# Swaps in an antibody Fv against a rosid S-protein homolog

Target, an S-protein homolog from rosids: MTTRSLWFLTMFLLVLSRCEGWMFPKTQTVNVTNVLGLDLTVHCKSKDDDLGVKLLHHNGYFTFRFKPNFVDNTLFYCSFAWKNNFHWFDIYSVQRDDDKCDDNYCSWIVQPLGPCMWNKDKKIFNDCFPWNKA

Starting Fv: VH: QVQLQQPGTDLVKPGASVKLSCKASGYTFTDYSIHWVKQRPGQGLEWIGNIFPHNGKSNQNEKFKNKATLTVDKSSSTAYMHLSSLTSEDSAVYYCAIITGDSDYWGQGTTLTVSS VL: DIVMTQSQKFMSTSVGDRVSVTCKASQNIEEAVAWYQQKPGQSPKALIYSADSRHSGVPDRFTGSGSGTDFTLTISDVQSEDLTEYFCEQVYIITTTFGGGTKLEIK

The predicted pose of the binder on its target:
Amino acid sequence: MTTRSLWFLTMFLLVLSRCEGWMFPKTQTVNVTNVLGLDLTVHCKSKDDDLGVKLLHHNGYFTFRFKPNFVDNTLFYCSFAWKNNFHWFDIYSVQRDDDKCDDNYCSWIVQPLGPCMWNKDKKIFNDCFPWNKA
Amino acid sequence: QVQLQQPGTDLVKPGASVKLSCKASGYTFTDYSIHWVKQRPGQGLEWIGNIFPHNGKSNQNEKFKNKATLTVDKSSSTAYMHLSSLTSEDSAVYYCAIITGDSDYWGQGTTLTVSS
Amino acid sequence: DIVMTQSQKFMSTSVGDRVSVTCKASQNIEEAVAWYQQKPGQSPKALIYSADSRHSGVPDRFTGSGSGTDFTLTISDVQSEDLTEYFCEQVYIITTTFGGGTKLEIK
Repeated sequence: MTTRSLWFLTMFLLVLSRCEGWMFPKTQTVNVTNVLGLDLTVHCKSKDDDLGVKLLHHNGYFTFRFKPNFVDNTLFYCSFAWKNNFHWFDIYSVQRDDDKCDDNYCSWIVQPLGPCMWNKDKKIFNDCFPWNKA
Repeated sequence: QVQLQQPGTDLVKPGASVKLSCKASGYTFTDYSIHWVKQRPGQGLEWIGNIFPHNGKSNQNEKFKNKATLTVDKSSSTAYMHLSSLTSEDSAVYYCAIITGDSDYWGQGTTLTVSS
Repeated sequence: DIVMTQSQKFMSTSVGDRVSVTCKASQNIEEAVAWYQQKPGQSPKALIYSADSRHSGVPDRFTGSGSGTDFTLTISDVQSEDLTEYFCEQVYIITTTFGGGTKLEIK
């Protein structure tokens, strides 16, 4: 095996390793924590799944796991209700979140203006999003 | 019954470090975040940060980001706050607290004295 | 940072009176305010969350009100044990802040 052939084989294997993540996706975990100081009702769904209604007391949380589908662009969308507030948010979107989660663990806190994701590089919940528009 | 147990006092020298503890009992430790609050004598309340025991992630007041480090030990149901490079301005009562929906529970506070 | 201002550090009142403690936020925080009571030598105790909701076991004489930037804790029929210190707290963002405190004293 020549030095050039080894280099091409190495580059080919690196490309295949990258593509393997798209064909055989790793399980993602999404964690949602209520920091509103009052009860929060959350109802999450995807194309294929209804995760049911969750009542979260202050600092309460729920967690769910799935394998994303990059062909169908896996999407989990949720309603969030507290007191006189009702909002929608896409808690997981393959296009937005594919490389943002910390070791396949996507952590969110729910604040009044919108949820914030854990920033794995800065080690703080500062990746904040507005609620979806109705 | 929910309890948060803190040592009553700790006396340390300037420049040292200390690890303050908050032992929880009477509830599922991972259900609620633990908040830390500072109160200097004759002064108001200052939020230091919180930690979520279920995932070990925390938020901190930027004023304390180089002063305080928050950790938990799930096996002992204990939260810790490490304070470094102590000065006289760190002399205060330090509380841990949880909020469980419509109730709150506070430790008795640890009085930290930083003195030569 | 969101600054919470309690402009009156001390207020005088009498047992049986109605007194209002005020708190002003440096920006619109909707209803994301909590109120605490602290007696000398004791830990704080939560009274009000979400501007107007009482914590469990808090007497009906404590009421919270306000929205946006201006918030009020009202104590009706003041009792002798109510003559202590009160703090507001913004909980709008995770980096919460307290007001400077208001101490109720006997007139």

Numbering is sequential along each chain. Binder residues are marked HC (heavy chain) or LC (light chain), and unmarked residues belong to the target.

The site combines polar strand residues (Asn31, Ser107, Gln111), hydrophobic side chains (Val35, Ile109, Trp118, Phe125) and loops carrying Gly37, His58, Lys83 and Pro112. Every structure and effect here comes from a model's prediction of the interface, not from measurement.

## LC Y49L and LC Y92K

LC Tyr49 rests against Leu38, and LC Tyr92 against Pro112 and Leu113. According to the structural model, swapping both greatly decreases binding. No reliable pose emerges, and either lost ring could be responsible.

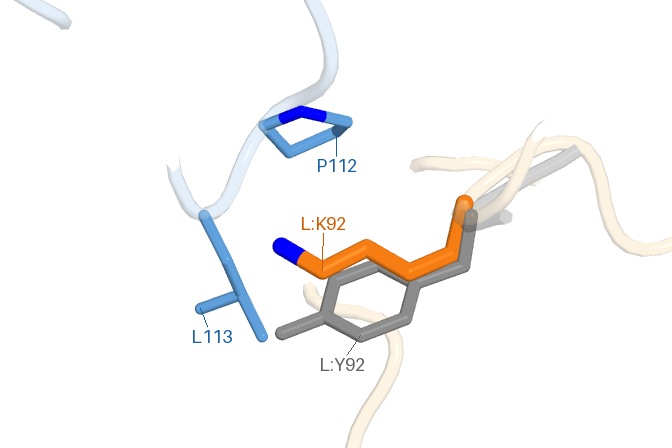
LC Y92K laid onto the earlier pose near Pro112 and Leu113, with the old side chain gray, the new one orange and target residues blue. These views use one predicted model apiece and draw its polar contacts as dashes; only those that persist from model to model count as bonds in the text.

## HC I99E and LC S50D

HC Ile99 lies against His58, while LC Ser50 hydrogen-bonds to Lys83. The candidate is predicted to stick better than the parent sequence and replaces it. HC Glu99 stays against His58, and LC Asp50 gains a Lys83 salt bridge and contact with Leu38. Glutamate may suit the polar histidine, but neither swap is tested alone.

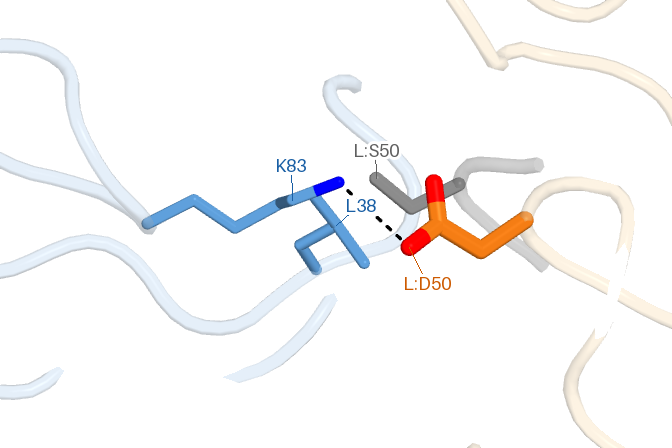
LC S50D with Leu38 and Lys83.

## HC K57V and LC I94W

HC Lys57 pairs with Asp102 and leans on Trp118 and Phe125. LC Ile94 contacts Val35 and Ile109, its backbone hydrogen-bonding to Gln111. These swaps probably leave the Fv binding far less tightly, as modelled. The complex is uncertain, though tryptophan may be too bulky or valine too short.

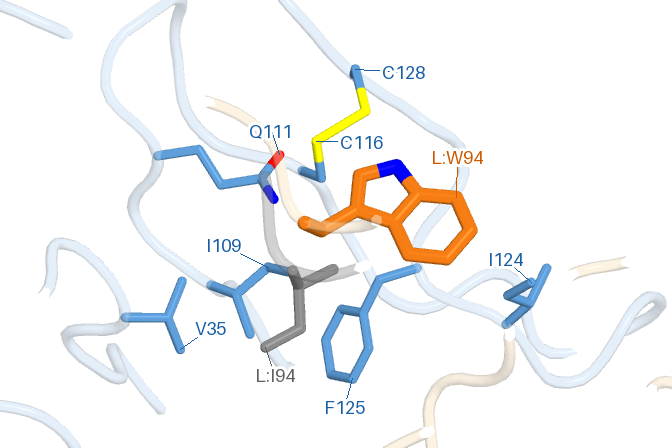
LC I94W amid Val35, Ile109, Gln111 and Phe125.

## LC Y92N

LC Tyr92 covers Pro112 and Leu113. Our calculations indicate that asparagine strongly disfavors complex formation. With no dependable pose to inspect, the likeliest reason is that a small amide cannot replace an aromatic face against proline.

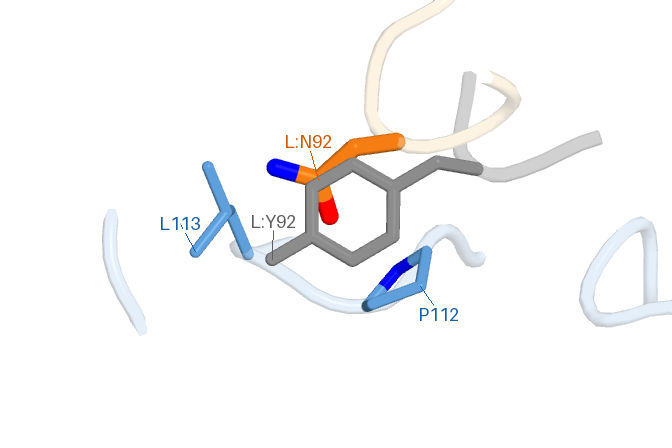
LC Y92N beside Pro112 and Leu113.

## LC I93G

LC Ile93, in CDR-L3, touches Gln111. Given glycine, the model expects diminished binding. LC Gly93 makes a main-chain hydrogen bond with Val35, but HC Phe52 loses Val35, Ile109 and Phe125. That lost packing plausibly outweighs the new bond.

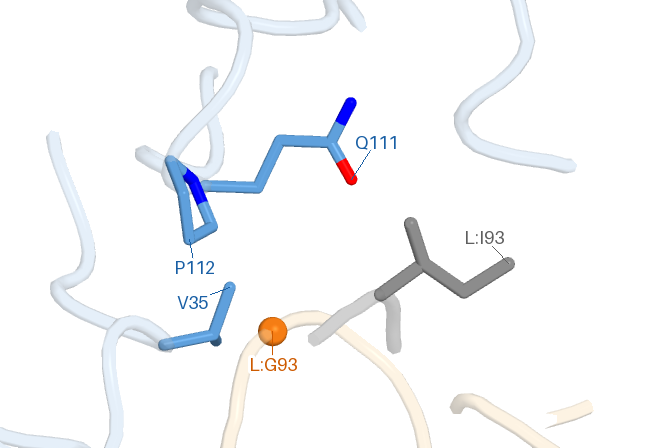
LC I93G with Val35, Gln111 and Pro112.

## HC D31E

HC Asp31, in CDR-H1, only grazes Asn59. According to the model, the swap leaves binding essentially unaffected, and the parent sequence stays. Glutamate makes equally little contact, suggesting a peripheral position.

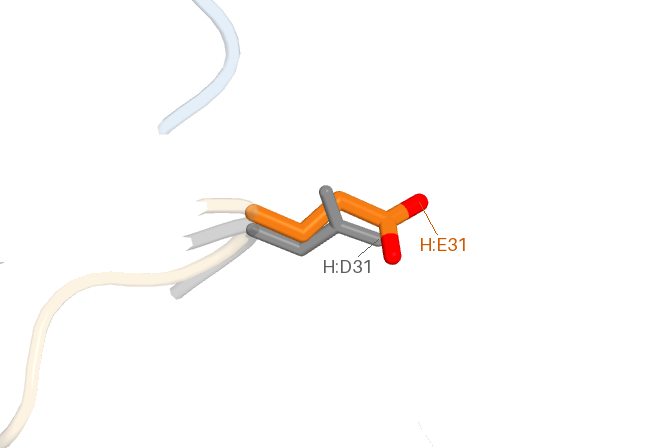
HC D31E, with no target residue close enough to draw.

## HC F52Q

HC Phe52, in CDR-H2, sits among Thr33, Val35, Ile109 and Phe125. The candidate bearing glutamine is predicted to stick far worse than the parent sequence. It cannot be placed with confidence; presumably an amide is a poor substitute for the ring on this largely nonpolar patch.

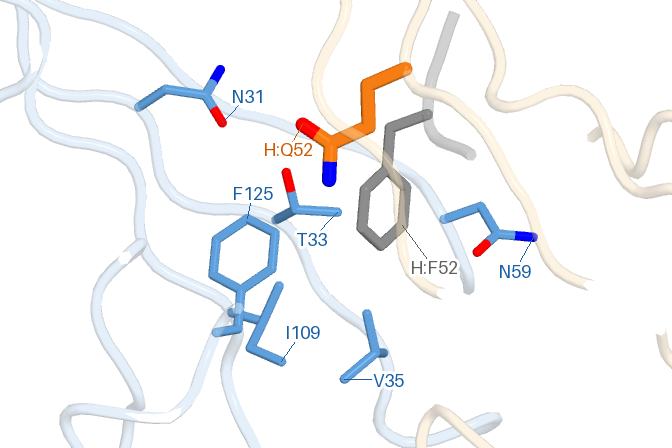
HC F52Q among Thr33, Val35, Ile109 and Phe125.

## HC N55Q and HC K57L

HC Asn55 hydrogen-bonds to Asn31 and touches Tyr105, while HC Lys57 meets Asp102, Trp118 and Phe125. Together, the swaps are expected to leave the Fv binding more tightly, and both carry forward.

HC Gln55 keeps the Asn31 bond and adds bonds to Tyr105 and Ser107. HC Leu57 gives up the Asp102 salt bridge but retains both aromatic neighbors. The amide's longer reach, leucine's nonpolar fit, or both may explain the gain.

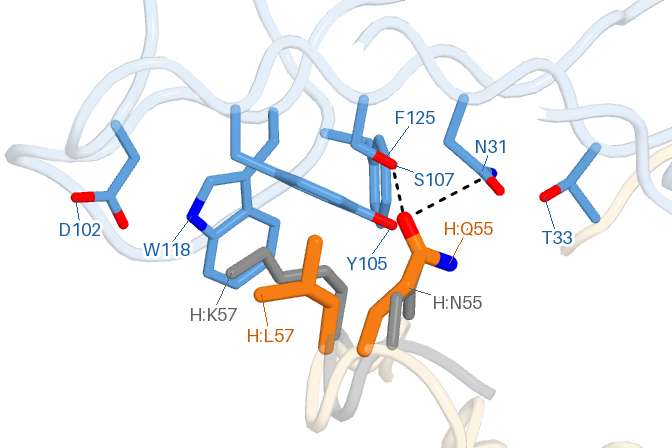
HC N55Q and HC K57L with Asn31, Asp102, Tyr105, Ser107, Trp118 and Phe125.

## HC E99R and LC I94Q

HC Glu99 now hydrogen-bonds to His58, and LC Ile94 contacts Val35 and Gln111. Our calculations indicate that this pair strongly disfavors the complex. The pose shifts, with HC Arg99 bonding to His58 through its backbone and LC Gln94 lying against Val35 and Ile109. Either the charge reversal or an amide among hydrophobic neighbors could be costly.

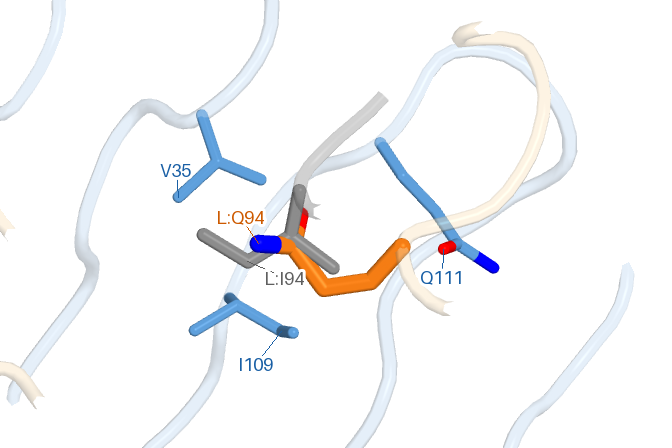
LC I94Q with Val35, Ile109 and Gln111.

## LC V91N

LC Val91 nestles against Gly37 and His58, sharing a main-chain hydrogen bond with Gly37. Given asparagine, the model expects sharply diminished binding. LC Asn91 merely brushes Val35, Leu36 and Gly37, and the bond is gone. Valine's shape may hold the backbone in position.

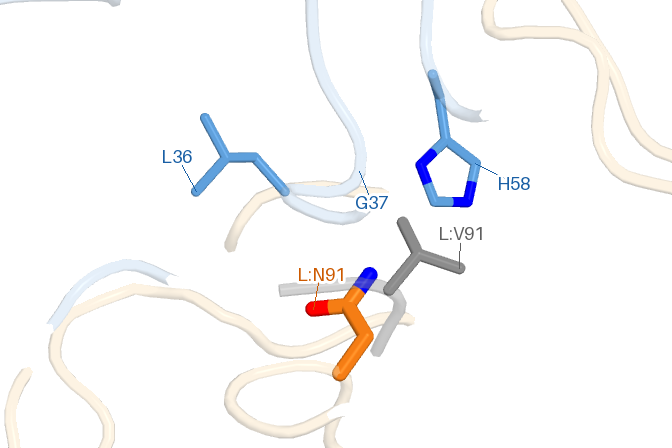
LC V91N near Leu36, Gly37 and His58.

## LC I94H

LC Ile94 fits against Val35 and Gln111, bonding to the latter through its backbone. According to the model, histidine greatly decreases binding. No trustworthy pose results, but this single swap suggests a need for an aliphatic side chain, consistent with the tryptophan and glutamine candidates.

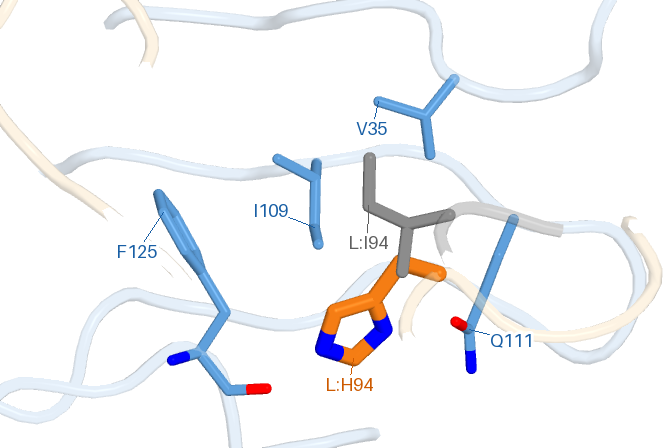
LC I94H with Val35, Ile109, Gln111 and Phe125.

## LC D50S

LC Asp50, in CDR-L2, forms a salt bridge with Lys83. With serine restored, the candidate is predicted to stick better than the parent sequence and takes its place.

LC Ser50 only skims Gly37 and Leu38, while HC His35 gains a hydrogen bond to Asn59. The local contacts do not explain the improvement. The salt bridge appears dispensable, hinting that HC I99E drove the earlier paired gain.

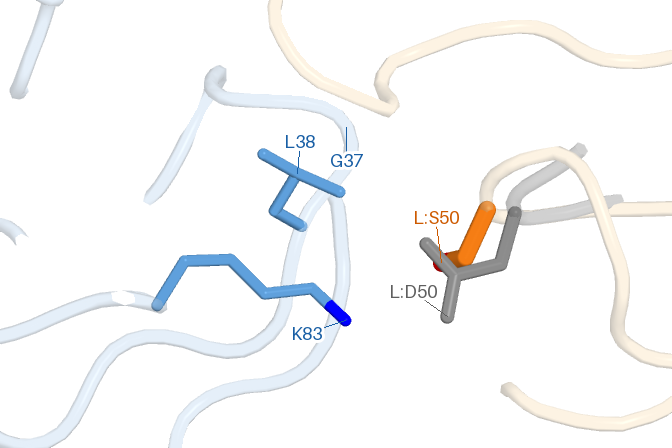
LC D50S with Gly37, Leu38 and Lys83.

## HC L57M and LC Y92A

HC Leu57 contacts Trp118 and Phe125, and LC Tyr92 now lies on Leu36 and Pro112. The swaps are expected to leave the Fv binding much less tightly. In a shifted pose, HC Met57 also reaches Tyr105 and Ser107, while LC Ala92 touches only Leu113. The missing ring is the likelier cause, given LC Y92N.

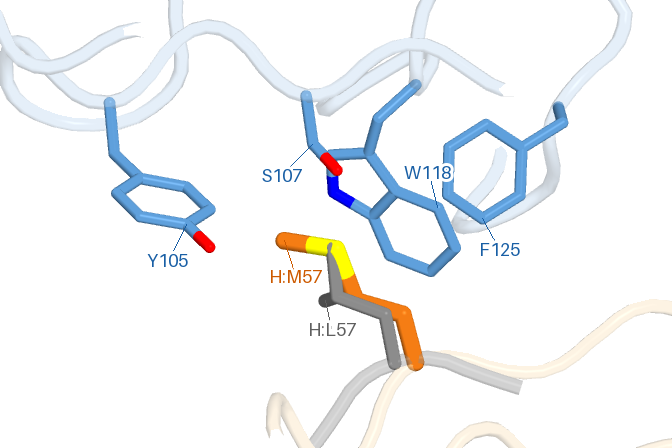
HC L57M with Tyr105, Ser107, Trp118 and Phe125.

## LC E30D and LC V91L

LC Glu30 hydrogen-bonds to Trp82 and Asn85, and LC Val91 engages Gly37 and His58. Our calculations indicate that these swaps disfavor complex formation. Both new residues make only glancing contact, and their hydrogen bonds disappear. Aspartate may be too short, or leucine too large for a close backbone approach.

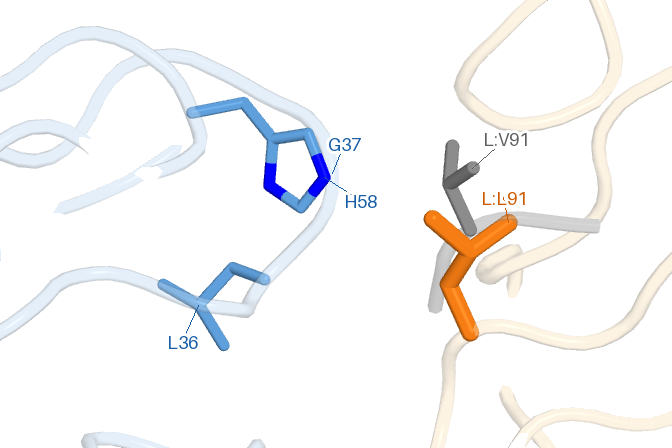
LC V91L near Leu36, Gly37 and His58.

## HC Q55S and LC E30I

HC Gln55 hydrogen-bonds to Asn31 and Ser107, as LC Glu30 does to Trp82 and Asn85. Given both swaps, the model expects greatly diminished binding. HC Ser55 retains only Tyr105, and LC Ile30 meets Pro112. Lost polar bonds at either position could account for this.

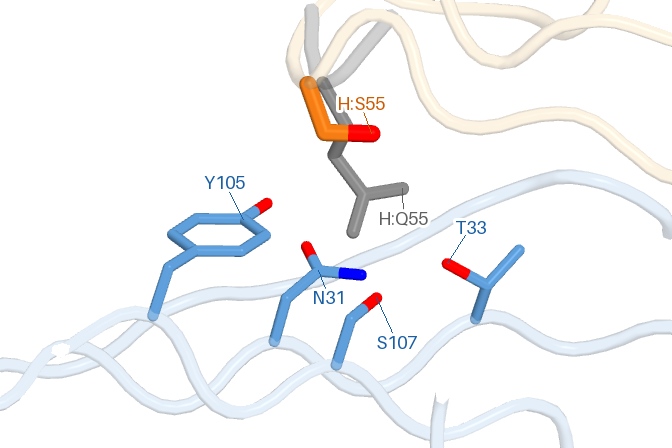
HC Q55S with Asn31, Tyr105 and Ser107.

## What the target wants

The best design comes from the LC D50S candidate and is predicted to bind far better than the start, with a confidently modelled interface. Its net swaps are HC I99E, HC N55Q and HC K57L.

Final Fv: VH: QVQLQQPGTDLVKPGASVKLSCKASGYTFTDYSIHWVKQRPGQGLEWIGNIFPHQGLSNQNEKFKNKATLTVDKSSSTAYMHLSSLTSEDSAVYYCAIETGDSDYWGQGTTLTVSS VL: DIVMTQSQKFMSTSVGDRVSVTCKASQNIEEAVAWYQQKPGQSPKALIYSADSRHSGVPDRFTGSGSGTDFTLTISDVQSEDLTEYFCEQVYIITTTFGGGTKLEIK

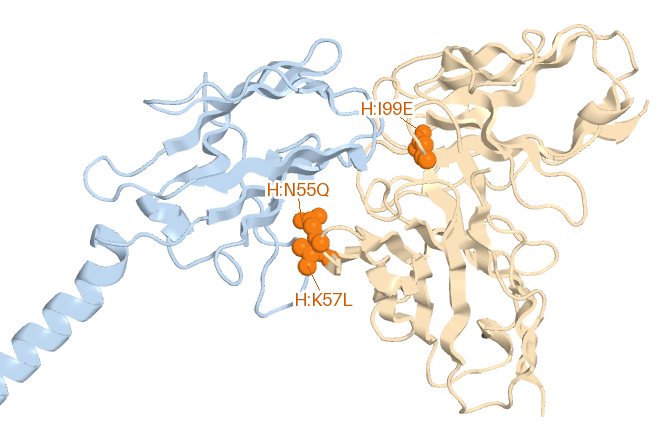
The final complex, with the target pale blue, the binder pale orange and side chains that differ from the start as orange spheres.

The predictions favor an interface carried by CDR-H2 and CDR-L3. They prefer aromatic rings at HC 52, against Ile109 and Phe125, and at LC 92, against Pro112. Branched aliphatic residues suit the rest of this core: LC Val91 beside Gly37, LC Ile93 beside Pro112, and LC Ile94 against Val35 and Ile109.

Evidence from paired swaps also favors HC Leu57 against Trp118 and Phe125, along with long polar side chains: HC Gln55 toward Asn31 and Ser107, HC Glu99 toward His58, and LC Glu30 toward Trp82 and Asn85.

The predictions argue against removing the rings, putting polar residues at LC 91 or LC 94, or placing glycine at LC 93. At LC 50 they favor serine over aspartate, even at the cost of a salt bridge.